Biochemist: How does a binder grip a patch where exposed greasy side chains sit among lysines and an aspartate, covering the former without stranding the charges? That is the problem on this eukaryotic ACB domain-containing protein.

The target reads: MPKTFEEAAAAIKDWNPTNQPSNDDKLTIYALYKQATVGDNNTPRPGMFDLTGKAKHDAWTAKKGLSQEDAKAAYVAEVERQMSVYQ

The starting nanobody, numbered sequentially along its chain, reads: EVQLVESGGGLVRAGGSLRLSCAASLRLGPGYTLTMGWFRQDPGKEREFVAAIHLVLDITSYPDSVKGRFTISKDNARNAVYLQMNNLKPEDTAVYYCAVRLQNLLRDDSELYWGQGTQVTVSS

The two are predicted to dock like this:
């Protein structure tokens, strides 16, 4: 039974597996969420001390061109993949 | 609560070296990350960014004014970062402040903490 986008987002909020996802996997979830909810990233790149913000910005920018509808589907699939891999 | 313990400043001749240390005492919740680094400040001026390192992603950042001379590194076992300052110049004289930015990879939370400051004086 595939989750809806809203169900997947809610599931991520409380998800705390013993085996934590990799940083790349965390950034993928973030990037797909932003692409799904906002669309293409048109914000300026963060400054030199905001290194987390730079990583998040760059991950979101890499999703440019993916429609919001397609990003929602990709987000759901990625949430379900990560929840099956990380326990 | 975050506490920062800074050390390593002092007086050095031009061309010399100093190593600054900053250790952070904090507990991280799930998904939280740290960026640690230094800013410096001349009297009457705004703080200038000097160096940063992301403790989780292993990336670093430097302005052109210190590239090739300063190196930031981390020691996760000590929960600390170090700034190696080589080939120091009189214009590097400043109070150096350790800074810690607490952020989350999944959310937009951000908190910024500052150390007490460490004087570095570079004499001609």
């Amino acid at each position: 039974m595939p989750k809806t986008f809203e169900e997947a987002a809610a599931a991520i909020k409380d998800w705390n597996p013993t085996n934590q996802p990799s940083n790349d996997d965390k950034l993928t979830i973030y990037a797909l969420y932003k692409q799904a909810t906002v669309g293409d990233n048109n914000t300026p790149r963060p400054g030199m001390f905001d290194l987390t913000g730079k990583a998040k910005h760059d991950a979101w920018t890499a999703k440019k061109g993916l429609s919001q509808e397609d990003a929602k589907a990709a987000y759901v699939a990625e949430v379900e993949r990560q929840m099956s891999v990380y326990q | 609560e975050v506490q920062l313990v800074e050390s390593g400043g002092g007086l050095v001749r031009a061309g010399g070296s100093l190593r600054l240390s900053c250790a952070a005492s904090l507990r991280l919740g799930p998904g939280y990350t740290l960026t640690m680094g230094w800013f410096r400040q001349d009297p009457g001026k705004e703080r200038e960014f000097v160096a940063a390192i992301h403790l989780v992603l292993d990336i670093t950042s430097y302005p052109d004014s210190v590239k090739g001379r300063f190196t930031i590194s981390k020691d996760n076992a000590r929960n600390a970062v170090y700034l190696q300052m080589n080939n120091l110049k009189p214009e590097d004289t400043a109070v150096y402040y350790c800074a810690v930015r607490l952020q989350n990879l999944l959310r937009d939370d951000s908190e910024l903490y500052w150390g007490q400051g460490t004087q570095v004086t570079v004499s001609s």

Structural biologist: The target offers a loop bearing M48, F49 and D50, followed by L51, T52 and K56, with N23, K26, L27 and I29 on another helix. All structures and outcomes here come from computational prediction, with nothing measured in a lab.

Biochemist: Do I53M in CDR2 and A99W in CDR3 give the binder better affinity?

Structural biologist: No, far poorer predicted affinity. Originally, I53 grazes the target's L51 and A99 rests against its F49. The mutant has no reliable pose, so neither replacement can be singled out. We keep the starting design.

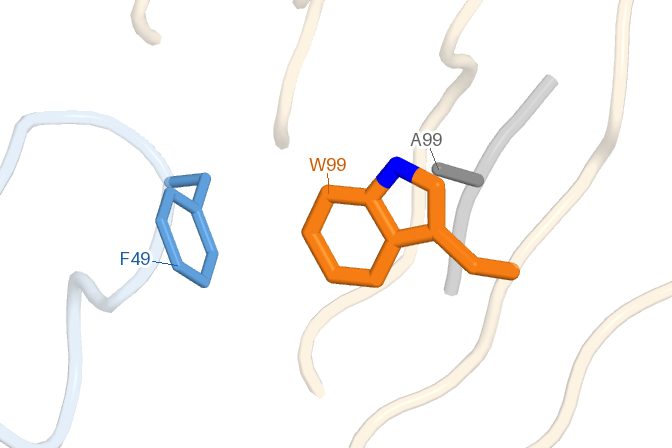
A99W beside the target's F49, with the old side chain gray, the new one orange and target residues blue. In every panel, a dashed line is a polar contact in that particular model; the text follows the consensus of the predictions, so the two can differ.

Biochemist: Would V56Q in CDR2 tighten or loosen the grip?

Structural biologist: Tighten it greatly, in the prediction, making this the best design so far. Both residues only brush the target's N23. Elsewhere, binder R101 gains a hydrogen bond to the target's F49 backbone while Q103 loses one to T52. An amide may suit this polar edge, but the contacts don't explain so large a gain.

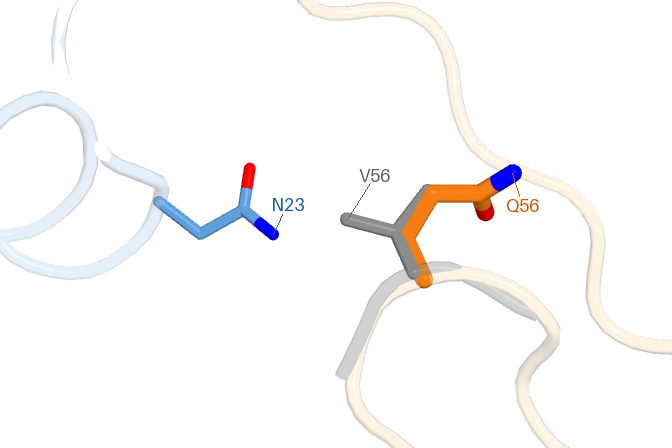
V56Q beside the target's N23.

Biochemist: How does T35L in CDR1 with S61M in CDR2 compare?

Structural biologist: It probably underperforms the best design so far by a wide margin. Leucine keeps threonine's contacts with the target's F49 and L51 and adds D50. Methionine reaches L51 but cannot make serine's hydrogen bond to the target's M48 backbone, and binder D108 loses its salt bridge to K56. Either replacement could be responsible, and both are dropped.

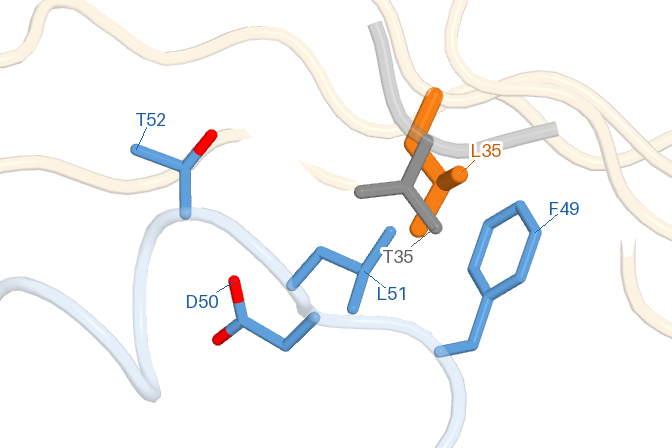
T35L with the target's F49, D50, L51 and T52.

Biochemist: Is the effect of A99W alone positive, negative or null?

Structural biologist: Strongly negative for predicted affinity. Tryptophan still touches the target's F49, but binder T35 and A52 lose their hold on that ring. I infer that alanine leaves room for the phenylalanine, and the bulky indole crowds it away from its other partners.

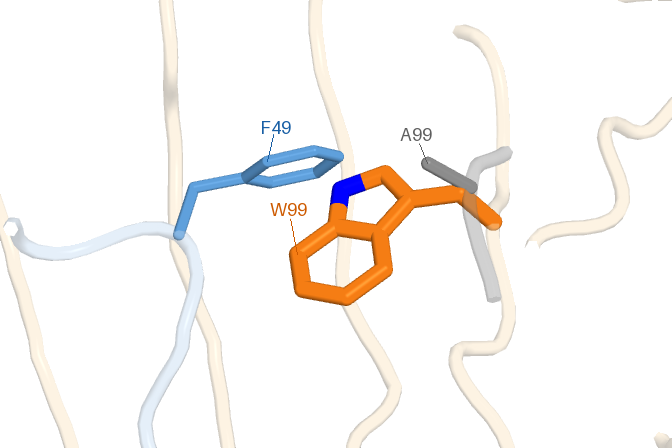
A99W against the target's F49.

Biochemist: Do I59V in CDR2 and L112N in CDR3 compromise recognition?

Structural biologist: No, predicted recognition is about the same. Valine covers the target's L51 as isoleucine does. Asparagine gives up leucine's contact with the target's F49, and binder R101 loses its backbone hydrogen bond there, suggesting that both are dispensable. Neither replacement is kept.

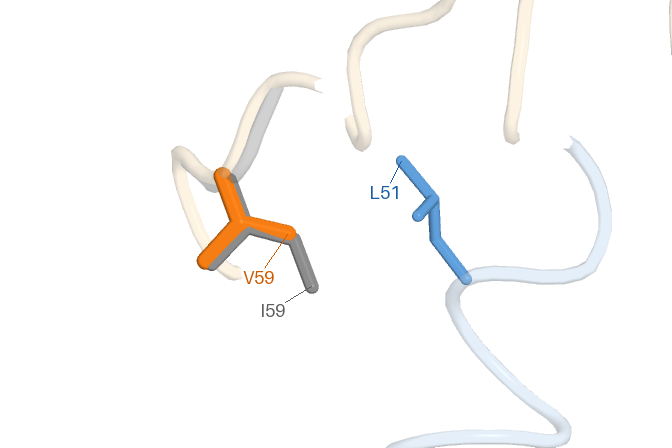
I59V beside the target's L51.

Biochemist: Does G31N in CDR1 give better affinity?

Structural biologist: Yes, better predicted affinity. Glycine hardly reaches the target's K26, whereas asparagine lies against it and forms a hydrogen bond. An amide oxygen is a natural acceptor for lysine, which plausibly outweighs binder P30 losing contact with Q20. G31N joins V56Q in the best design so far.

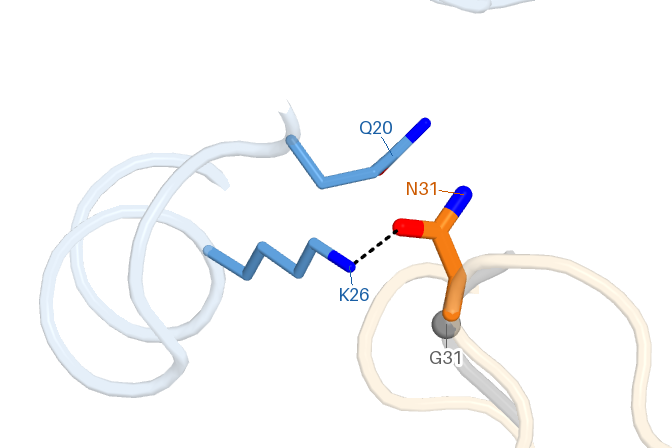
G31N with the target's Q20 and K26.

Biochemist: Would I59L tighten or loosen the grip?

Structural biologist: Likely neither, by the prediction, so isoleucine stays. Leucine sits against the target's L51 just as isoleucine and valine do. This spot seems to accept aliphatic side chains of several shapes.

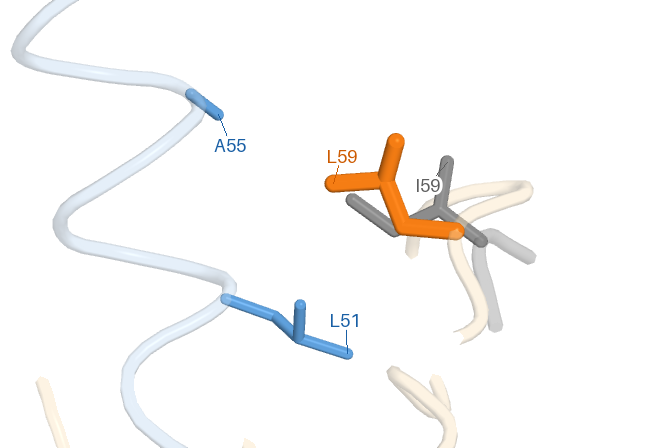
I59L with the target's L51 and A55.

Biochemist: How do you evaluate T35I together with R101K in CDR3?

Structural biologist: It probably matches the best design so far, and is not carried forward. Isoleucine, branched like threonine, retains the target's F49 and L51 and adds T52. Lysine trades arginine's hydrogen bond to the F49 backbone for a salt bridge with D50. Binder H54 meanwhile loses its packing on L51 and T52, so gains and losses may cancel.

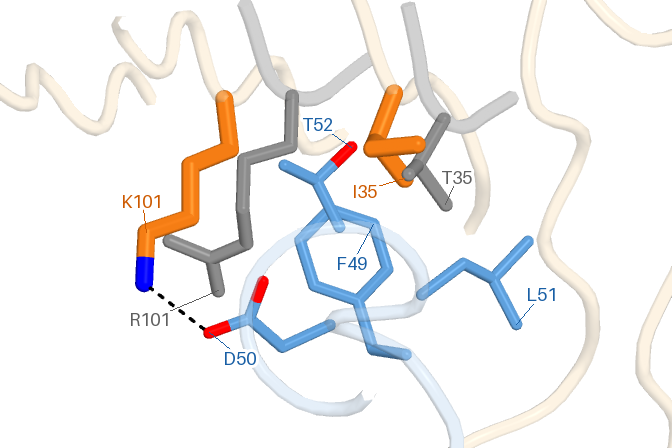
T35I and R101K with the target's F49, D50, L51 and T52.

Biochemist: Is the effect of I53P positive, negative or null?

Structural biologist: Negative for predicted affinity. Both residues scarcely touch the target's L51, yet binder S61 loses its hydrogen bond and packing with M48. Proline restricts the backbone and lacks an amide hydrogen, so it may distort CDR2 and displace S61.

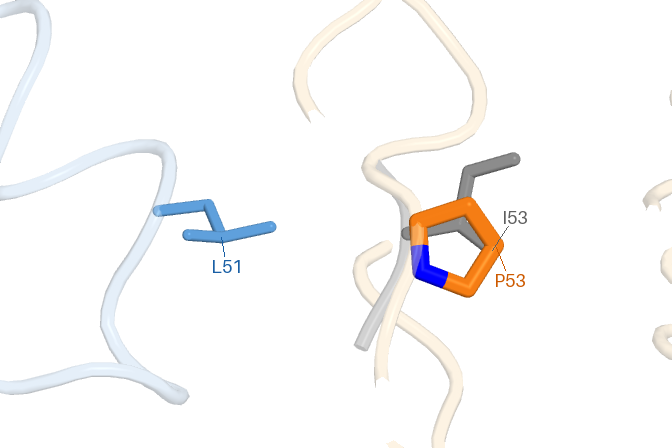
I53P near the target's L51.

Biochemist: Does G37Y in CDR1 compromise recognition?

Structural biologist: Yes, predicted recognition suffers. Glycine barely meets the target's F49, while tyrosine hydrogen bonds to its backbone. But binder T35 lets go of L51, binder H54 stops packing on T52, and the binder's own F49 leaves the target's M48. Fitting in the ring apparently costs more than the bond returns.

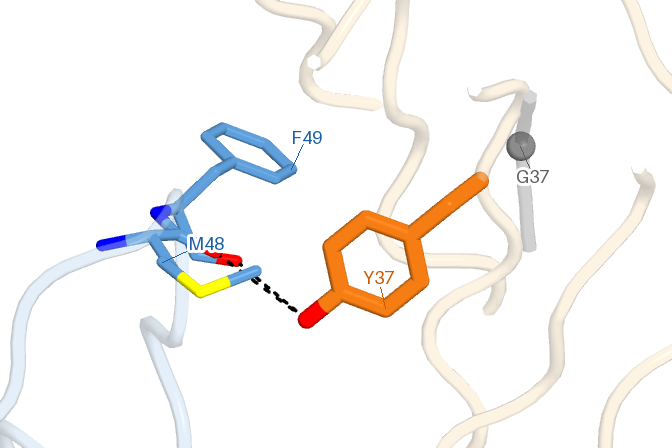
G37Y with the target's M48 and F49, the old binder laid onto the new pose.

Biochemist: Do Q103R and L106P, both in CDR3, give better affinity?

Structural biologist: No, much poorer predicted affinity. Arginine turns glutamine's hydrogen bond with the target's D50 into a salt bridge, but brings positive charge close to K56. Proline abandons leucine's packing on the target's K26 and I29, and binder S61 loses M48. Repulsion and lost packing are both plausible causes, and this mutant cannot separate them.

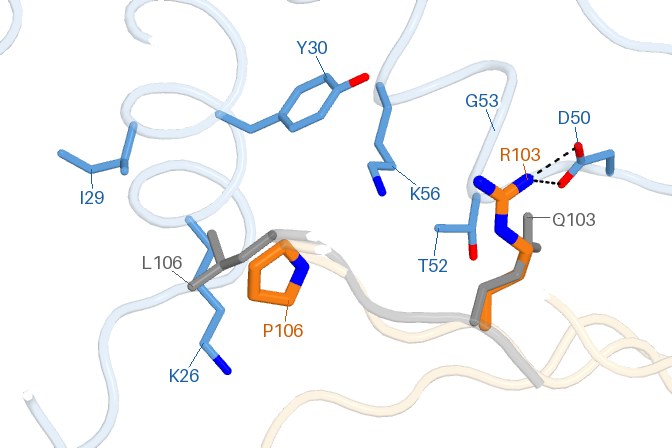
Q103R and L106P with the target's K26, I29, Y30, D50, T52 and K56.

Biochemist: Would V100L in CDR3 tighten or loosen the grip?

Structural biologist: Neither is expected, and valine stays. Both side chains make only glancing contact with the target's F49, so the extra carbon seems to find nothing to cover.

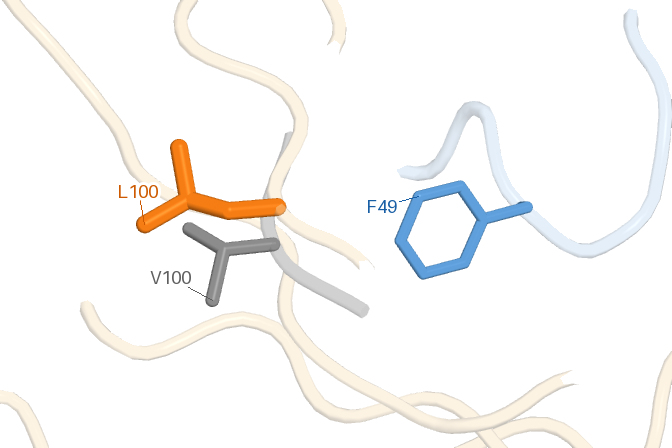
V100L near the target's F49.

Biochemist: How does L106E compare with the best design so far?

Structural biologist: It probably underperforms. Leucine nestles against the target's K26 and I29, while glutamate loses both and only skims Y30 and K56. Nearby lysines might seem to invite an acid, but no salt bridge appears. Proline loses the same contacts, which suggests this position needs hydrophobic reach.

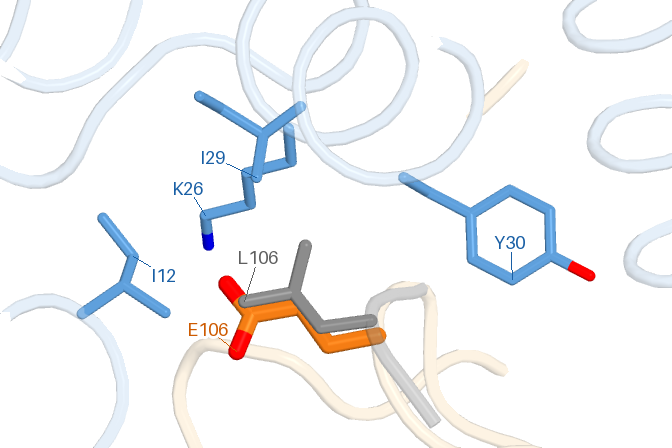
L106E with the target's I12, K26, I29 and Y30.

Biochemist: Is the effect of T35R positive, negative or null?

Structural biologist: Strongly negative in the prediction. Threonine fits against the target's F49 and L51, and with arginine no dependable pose emerges. Presumably a long, charged side chain cannot be accommodated between those greasy groups.

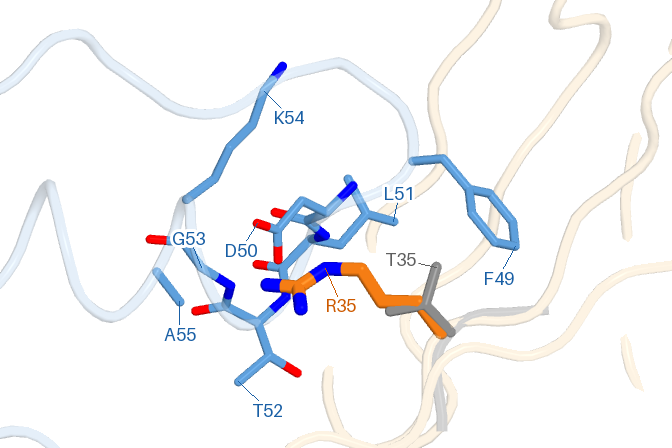
T35R laid onto the earlier design's pose, with the target's F49, D50, L51 and T52.

Biochemist: Do H54N in CDR2 and R101L in CDR3 compromise recognition?

Structural biologist: No, predicted recognition improves, making this the best design so far. Asparagine keeps histidine's hydrogen bond to the target's T52 and its contact with L51, though it packs less on T52. Leucine still lies against the target's F49 and D50, without arginine's backbone hydrogen bond. A nonpolar neighbor may suit that ring, but the contacts don't explain the gain, and neither replacement can take sole credit.

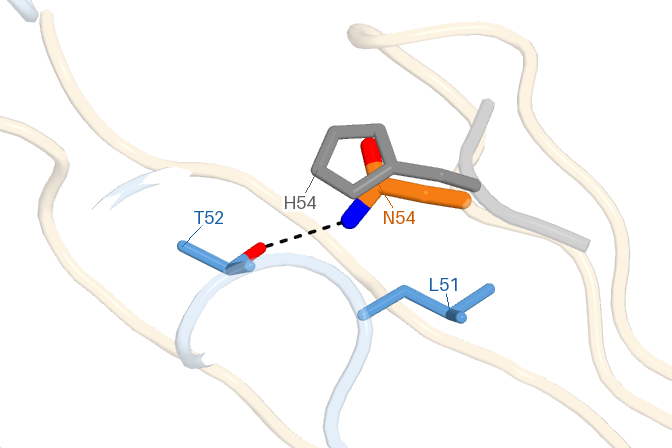
H54N with the target's L51 and T52.

Biochemist: Does L105M in CDR3 give better affinity?

Structural biologist: No, about equal predicted affinity, so leucine stays. Both lie across the target's N23, K26 and L27, and their similar size and greasiness probably make them interchangeable.

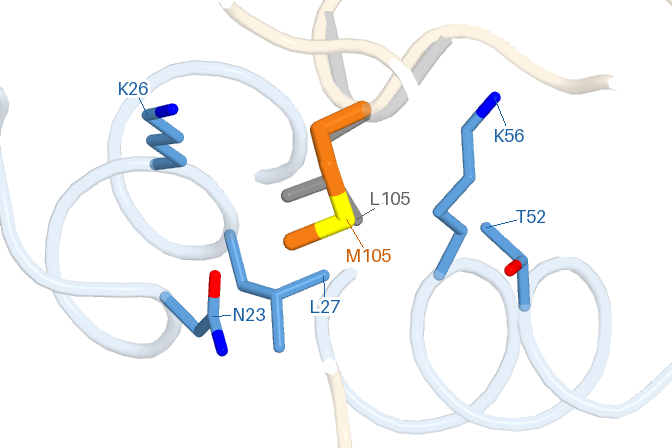
L105M with the target's N23, K26 and L27.

Biochemist: Which design is best overall?

Structural biologist: The one carrying G31N, H54N, V56Q and R101L. It is predicted to bind far better than the start, with a confidently modelled interface.

Its sequence is: EVQLVESGGGLVRAGGSLRLSCAASLRLGPNYTLTMGWFRQDPGKEREFVAAINLQLDITSYPDSVKGRFTISKDNARNAVYLQMNNLKPEDTAVYYCAVLLQNLLRDDSELYWGQGTQVTVSS

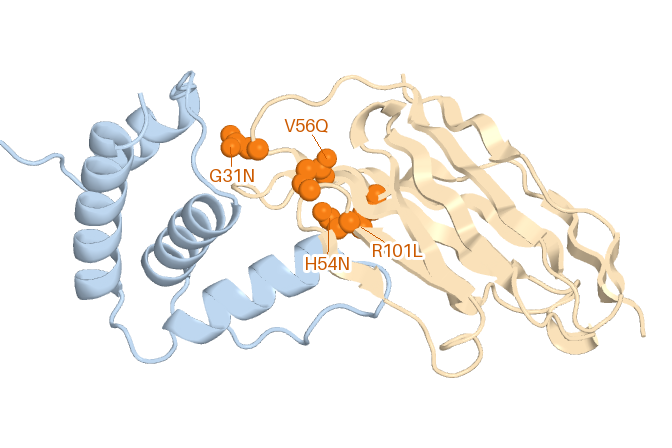
The whole final complex, with the target pale blue, the binder pale orange and the side chains that differ from the start as orange spheres.

Biochemist: So what does this target want from a binder?

Structural biologist: The predictions favor a snug, uncharged cradle for the target's F49 and L51. On the binder, that means small residues at 37 and 99, a compact one like threonine at 35, and aliphatic ones at 59 and perhaps 101. Hydrophobic side chains at 105 and 106 cover the helix around the target's K26.

Around that core, they favor neutral polar partners: binder N31 for K26, N54 for T52, Q56 near N23, S61 for the M48 backbone and Q103 for D50. Binder D108 supplies the negative charge that pairs with the target's K34 and K56.

They disfavor aromatic bulk at binder positions 37 and 99, arginine at 35, proline at 53 and an acid at 106. A new hydrogen bond or salt bridge seems a poor bargain when it comes with disrupted packing.